Client: The site that interests me on the chemotaxis protein CheW has a proline in a loop, flanked by isoleucine and alanine.

The target sequence is: MSAPMRYVQFGIGGESYAIPIQEVSEIIRVQAITAIPAGREDMIGVIELREKVVPIISLRKAFGLPDVPPMKQARIVVVRRGMEHIGIVVDCVYKIANVSGITASPERFGRRNGHYLSGMCLTDMGMVALLDMDRLLLHG

My starting binder, an 83-residue miniprotein, is: PNRRLTKEEVRRHQREFARRYGGTERGVRLYAKAYMALIRLFGRETLEELFPEVELPETEEEAERRFREFLREEGLYRPRRRR

Folding the sequences together gives this model.
């Protein structure tokens, strides 16, 4: 563990989150999302991206946050999951950050979505929660 | 939180999908690909719990056949676009 990890840092509900950059395929503007029956309220539909179909999760819905007006800064972070891709809608994307130090107990920081998180870390923008995509996909 | 979808709720979403894509063969392929991707990403057992009234397809080809059948039943099947 000698090199710093780089993370894509993004915002949801006024809080900062991050995922490792190697999990991100691309970041795109929100486009029309086609509803598909999925049974999960956070699974809001699919998009077509370069002839592939990408399911889209709303992180606001997954985190149980209230409805908000459409965010013009909103983005879809396209994440690799094996041979598949999944898009997560975020309120905004801040930057790619170097992360130093990871604390393993997200629940200790009072976040109500702590079971989706793998840790907390300190960046030059403050405390950032690390999102665990496997946990997100297992819970809805 | 997750909730169980009734058969009619599933059919309503299927109708909306068909309206967007016109009930065409392209739309059938897109729907089938999307549904198989959901199964692979979220897991078959998870989706079976969410869709108790619907049997999940085993293959993309089966998903295509079932959606095509749905389109025919609803009078929405348009295998070719009119010019």
């Amino acid at each position: 563990m000698s090199a710093p990890m780089r993370y894509v840092q993004f915002g949801i509900g006024g809080e900062s989150y991050a995922i490792p950059i190697q999990e991100v395929s691309e970041i795109i503007r929100v486009q029309a999302i086609t509803a598909i029956p999925a049974g999960r309220e956070d699974m809001i539909g699919v998009i077509e991206l370069r002839e592939k179909v990408v399911p889209i999760i709303s992180l606001r819905k997954a985190f149980g946050l209230p409805d908000v007006p459409p965010m013009k800064q909103a983005r879809i972070v396209v994440v690799r999951r094996g041979m598949e891709h999944i898009g997560i809608v975020v309120d905004c994307v801040y930057k790619i950050a170097n992360v130093s130090g990871i604390t393993a107990s997200p629940e200790r920081f009072g976040r109500r979505n702590g079971h989706y998180l793998s840790g907390m870390c300190l960046t030059d923008m403050g405390m950032v929660a690390l999102l665990d995509m496997d946990r997100l996909l297992l819970h809805g | 939180p997750n909730r169980r979808l009734t058969k009619e709720e599933v059919r309503r979403h299927q109708r909306e999908f068909a309206r967007r894509y016109g009930g065409t063969e392209r739309g059938v392929r897109l729907y089938a690909k999307a549904y198989m991707a959901l199964i692979r990403l979220f897991g078959r057992e998870t989706l079976e719990e969410l869709f108790p009234e619907v049997e999940l397809p085993e293959t993309e080809e089966e998903a295509e056949r079932r959606f095509r059948e749905f389109l025919r039943e609803e009078g929405l099947y348009r295998p070719r676009r009119r010019r």

Consultant: Every structure and outcome here is computed, and no affinity is measured. Each candidate carries mutations in the binder and is compared with the template, the best design so far. The first template is your starting sequence, which has no reliable modelled placement on CheW.

Client: Is valine in place of Arg40 worth pursuing?

Consultant: Not for binding, which is predicted to be about unchanged. The mutation trades a long, charged side chain in helix 2 for a short, nonpolar one, but neither version docks convincingly.

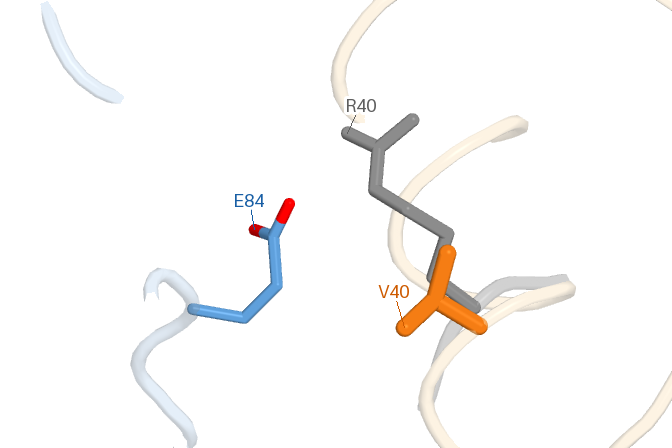
Valine in place of binder Arg40 near target Glu84, with the old side chain gray, the new one orange and target residues blue. The close-ups each come from a single predicted structure, whose polar contacts are dashed; the description keeps to bonds found in a majority of the models.

Client: Does arginine in place of Pro1 help or hurt?

Consultant: Neither, by the prediction. The extra charge at the start of the chain leaves the binder without a settled position.

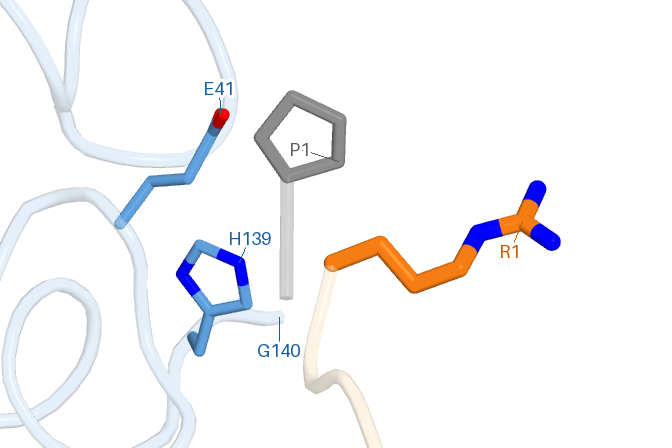
Arginine in place of binder Pro1, with target Glu41, His139 and Gly140.

Client: Does tyrosine in place of Arg20 make a weaker binder?

Consultant: No, predicted binding is much the same. With this aromatic ring in helix 1, there is still no dependable interface to examine.

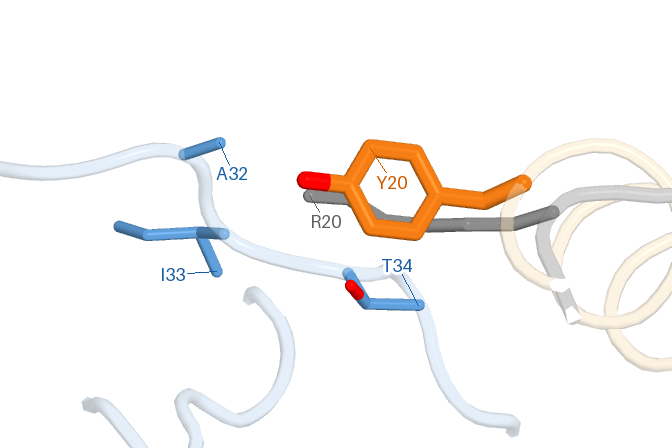
Tyrosine in place of binder Arg20, with target Ala32, Ile33 and Thr34.

Client: Is isoleucine in place of His13 likely to hurt the interaction?

Consultant: No, it is expected to help. The binder now docks, with Ile13 in helix 1 resting against the target's Ala35, Ile36 and Pro37. Those loop side chains are nonpolar, so isoleucine plausibly suits them better than a polar histidine ring does. This candidate becomes the template.

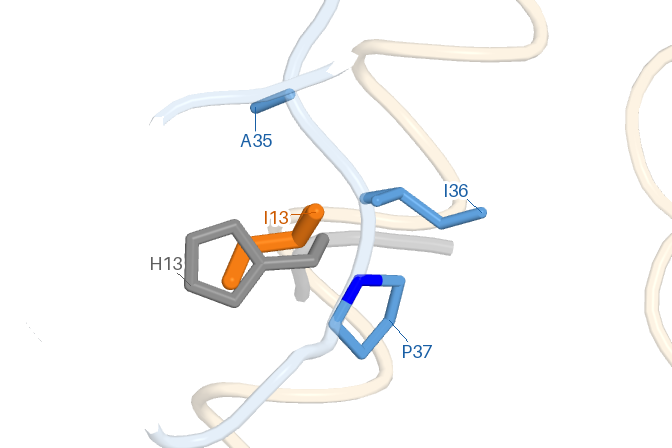
Isoleucine in place of binder His13, with target Ala35, Ile36 and Pro37.

Client: Is arginine in place of Glu16 worth pursuing?

Consultant: Not for binding; the prediction hardly moves. Either side chain only grazes the target's Ala35 from helix 1, which may be why reversing the charge matters so little.

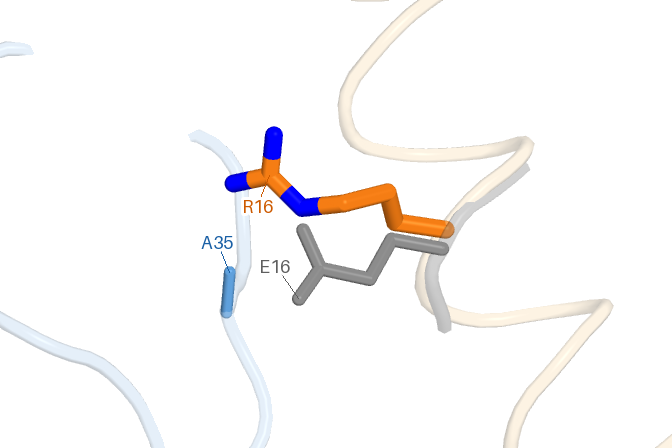
Arginine in place of binder Glu16, with target Ala35.

Client: Does glycine in place of Ile13 help or hurt?

Consultant: Neither, as modelled. Glycine gives up the packing on target Ala35 and Ile36 and just brushes Pro37, which the binder's Tyr31 also stops contacting. Those losses don't explain a tie. Perhaps removing histidine matters as much as adding isoleucine. The template keeps Ile13.

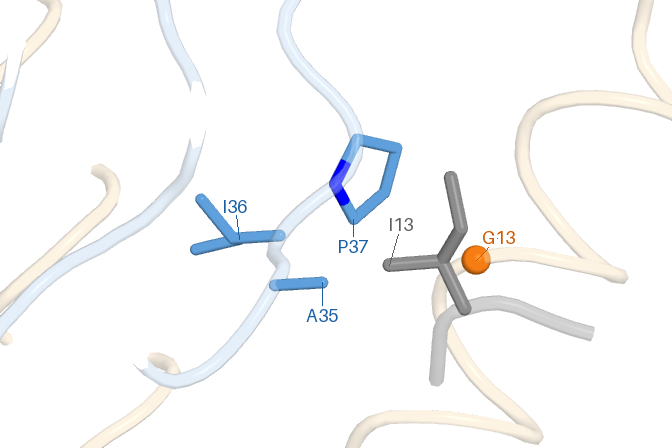
Glycine in place of binder Ile13, with target Ala35, Ile36 and Pro37.

Client: Does leucine in place of Phe17 weaken the binder?

Consultant: Yes, it is predicted to be weaker. The phenylalanine in helix 1 lies against the target's Thr34, and with leucine the docking becomes uncertain. I infer that this spot needs the reach or flat face of a ring, beyond simply being nonpolar.

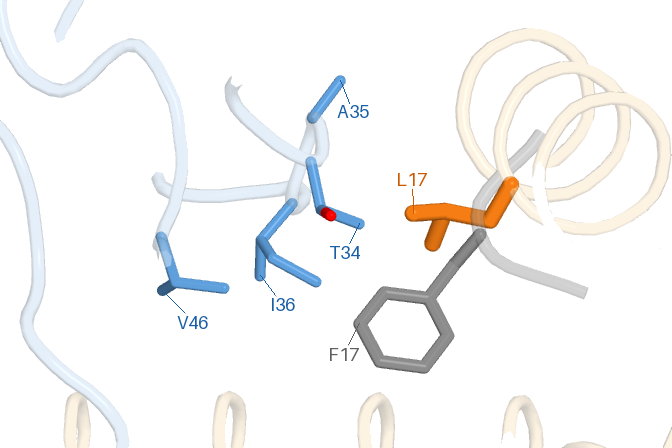
Leucine in place of binder Phe17, with target Thr34, Ala35, Ile36 and Val46.

Client: Is arginine in place of Tyr35 likely to hurt?

Consultant: No, it is expected to help greatly. Arginine in helix 2 keeps tyrosine's packing on target Ile36 and adds a hydrogen bond to the backbone of Pro37. The binder's Ala34 and Leu38 gain contacts with target Ile36 and Ala38 respectively, though its Phe42 leaves target Ile86. A slender, flexible chain may let the helix settle against the loop better than a rigid ring does. This is the new template.

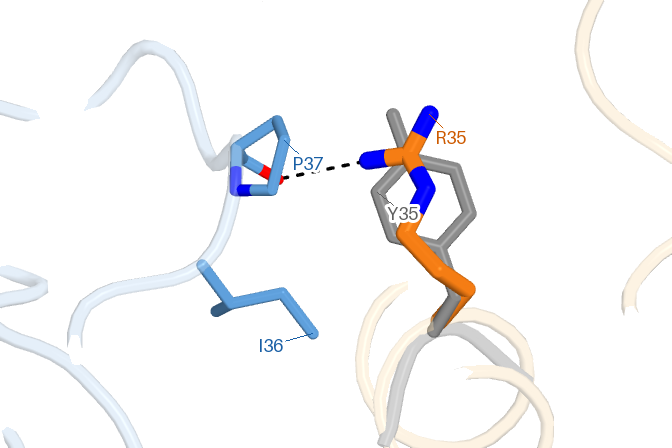
Arginine in place of binder Tyr35, with target Ile36 and Pro37.

Client: Is a candidate with serine in place of Phe17, glutamate in place of Phe42 and valine in place of Leu47 worth pursuing?

Consultant: No, it is predicted to bind far worse, and it loses any reliable placement. In the template, Phe17 meets target Thr34, while Phe42 in helix 2 sits among target Arg40, Met43, Ile57 and Leu137. Leu47 in helix 3 only skims target Ala38. Losing both rings and putting a charge into a largely hydrophobic patch is a plausible cause, but the mutations can't be separated.

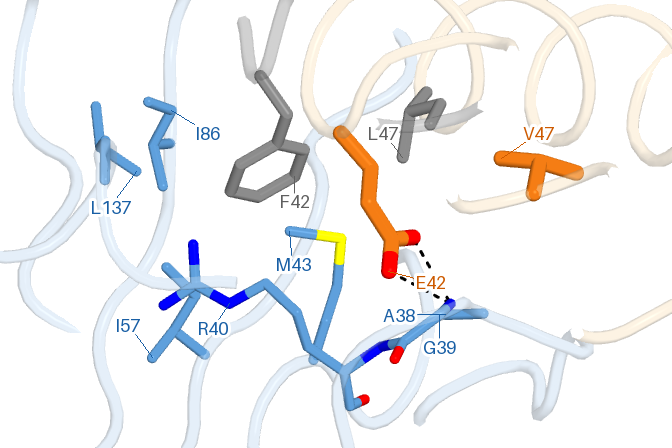
Glutamate in place of binder Phe42 and valine in place of Leu47, with target Ala38, Arg40, Met43, Ile57 and Leu137 among the residues shown.

Client: Together, do arginine in place of Glu16, tryptophan in place of Phe17 and leucine in place of Phe51 help or hurt?

Consultant: They help, according to the prediction. Trp17 keeps the contact with target Thr34 and extends to Ile36 and Val46. Leu51, in a binder loop, covers target Pro37 and Ala38 as phenylalanine does, and Arg16 still only grazes target Ala35.

Elsewhere, binder Asn2 gains target Arg40 and binder Phe42 regains target Ile86, while binder Pro1 and Tyr21 lose target Glu41 and Thr34 respectively. The broader ring is an attractive explanation, but no candidate isolates it. All three mutations enter the template.

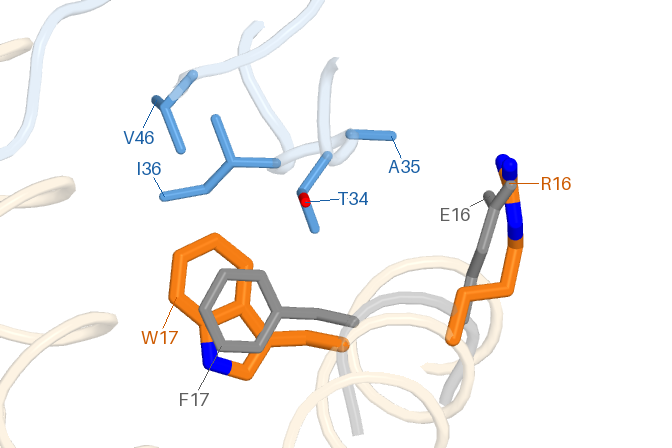
Tryptophan in place of binder Phe17 and arginine in place of Glu16, with target Thr34, Ala35, Ile36 and Val46.

Client: Does lysine in place of Leu51 make a weaker binder?

Consultant: Yes, much weaker in the model. Lysine still reaches target Ala38 but loses Pro37, and a new contact between binder Leu50 and target Arg40 doesn't make up for it. A charged tip probably sits poorly beside these nonpolar side chains.

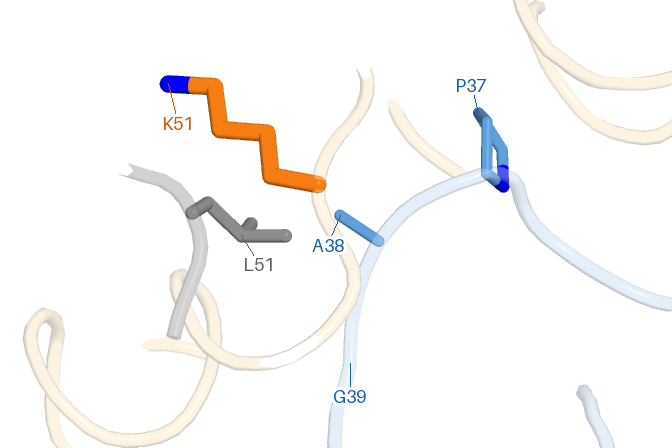
Lysine in place of binder Leu51, with target Pro37, Ala38 and Gly39.

Client: Are histidine in place of Arg3, methionine in place of Ile13 and tryptophan in place of Arg26 likely to hurt in combination?

Consultant: Yes, they are predicted to hurt. His3, in the opening loop, keeps the backbone hydrogen bond to target Gly39, and Met13 covers the same residues as isoleucine. In helix 2, however, Trp26 merely packs on target Glu48, where arginine forms a salt bridge. Binder Leu30 loses Glu48 too, although binder Leu50 gains target Arg40. I suspect the lost charge pair, but it isn't tested alone.

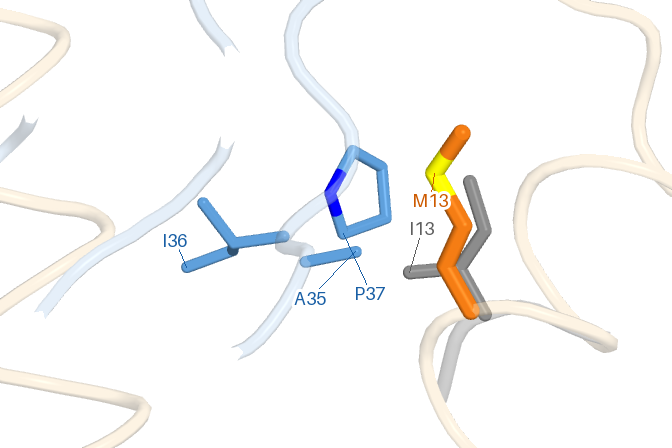
Methionine in place of binder Ile13, with target Ala35, Ile36 and Pro37.

Client: Is glutamine in place of Asn2 worth pursuing?

Consultant: Not for binding, which is computed to be about the same. In the opening loop, asparagine leans on target Arg40, whereas the longer glutamine lightly touches Gly39, Arg40, Leu138 and His139. Binder Pro1 recovers its packing and backbone hydrogen bond with target Glu41, so gains and losses may cancel. Asn2 stays.

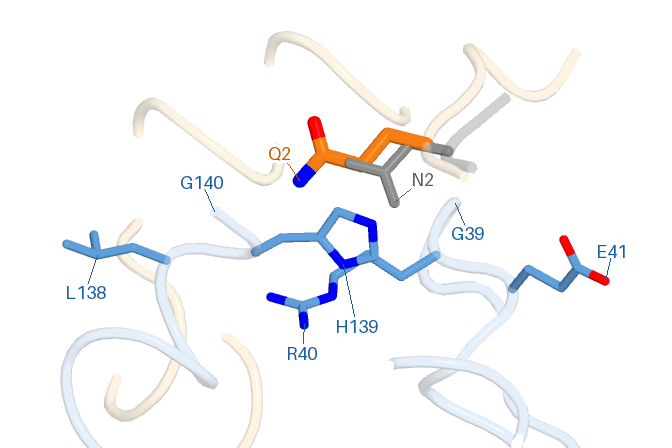
Glutamine in place of binder Asn2, with target Gly39, Arg40, Glu41, Leu138, His139 and Gly140.

Client: Do serine in place of Thr6, lysine in place of Ile13 and methionine in place of Gln14 together help or hurt?

Consultant: They hurt badly in the prediction. Loop position 6 makes no lasting contact with CheW either way, and Met14 in helix 1 packs on target Pro37, which glutamine only brushes. Lys13 keeps target Ile36 and Pro37 but loses Ala35. Since glycine is tolerated there on an earlier template, a charge against the nonpolar loop seems a likelier problem than lost packing, though the other mutations may contribute.

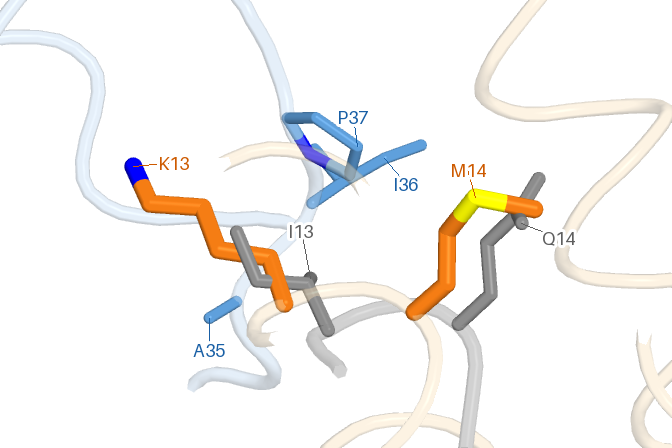
Lysine in place of binder Ile13 and methionine in place of Gln14, with target Ala35, Ile36 and Pro37.

Client: Does tryptophan in place of Leu51 weaken the binder?

Consultant: Yes, predicted binding is far weaker. Tryptophan still covers target Pro37 and Ala38, and adds a hydrogen bond to the Ala38 backbone. Binder Leu5 and Arg35 gain packing on target Ala38 and Ile36 respectively, while binder Leu50 loses target Gly39. The contacts don't account for so large a drop; the double ring may be too bulky where leucine and phenylalanine fit.

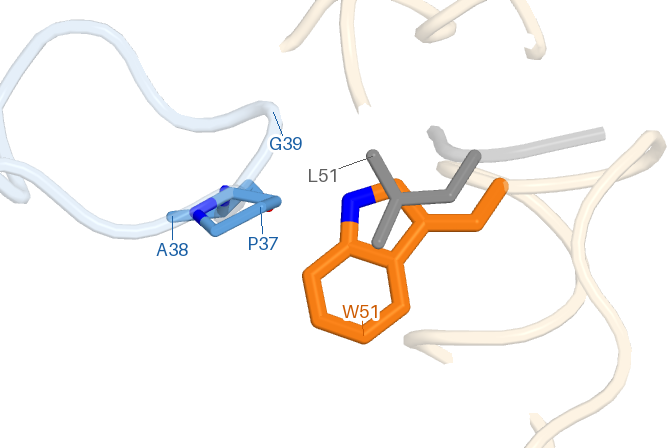
Tryptophan in place of binder Leu51, with target Pro37, Ala38 and Gly39.

Client: Is methionine in place of Arg35 likely to hurt?

Consultant: No, the modelled interaction stays about the same. The hydrogen bond to the target's Pro37 backbone disappears, while Met35 and binder Ala34 pack on target Ile36. That bond therefore looks dispensable, and arginine's advantage over tyrosine may lie in the flexible, unbranched shape it shares with methionine. The template keeps Arg35.

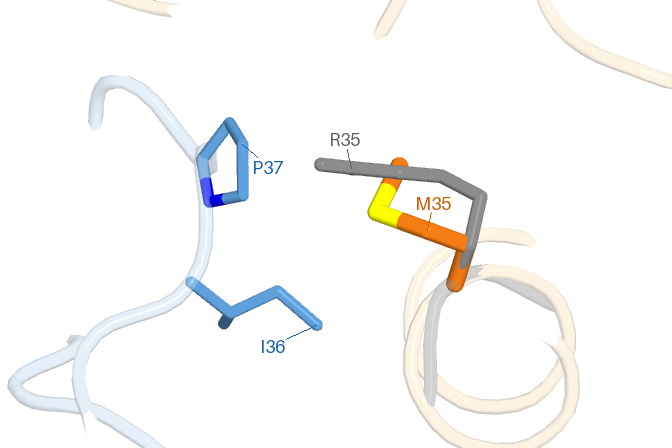
Methionine in place of binder Arg35, with target Ile36 and Pro37.

Client: Which design comes out best overall?

Consultant: The current template, with isoleucine in place of His13, arginine in place of Glu16, tryptophan in place of Phe17, arginine in place of Tyr35 and leucine in place of Phe51. It has a confidently modelled interface and is predicted to bind far better than the start.

Its sequence is: PNRRLTKEEVRRIQRRWARRYGGTERGVRLYAKARMALIRLFGRETLEELLPEVELPETEEEAERRFREFLREEGLYRPRRRR

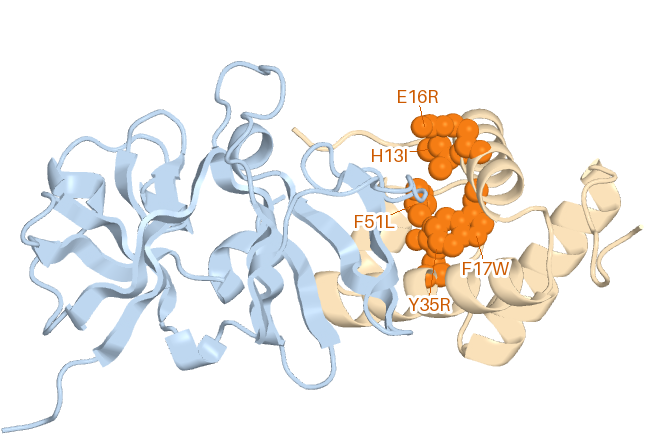
The whole final complex, with the target pale blue, the binder pale orange and side chains that differ from the start as orange spheres.

Client: So what does CheW want from a binder?

Consultant: The predictions favor mostly nonpolar cover for its loop from Thr34 to Gly39, especially Ile36 and Pro37. On the binder, that means a residue such as isoleucine at 13, an aromatic ring at 17, flexible arginine or methionine at 35, and a moderately sized hydrophobic side chain such as leucine at 51.

Beside the loop, binder Leu38, Leu41 and Phe42 cover the target's patch of Met43, Pro55, Ile57, Ile86 and Leu137. Binder Arg26 and Arg40 form salt bridges with target Glu48 and Glu84, though the value of neither is established alone.

The predictions argue against histidine at 13, leucine at 17, tyrosine at 35, and lysine or tryptophan at 51. With less certainty, because they appear only in combinations, they also disfavor lysine at 13, serine at 17, tryptophan at 26 and glutamate at 42.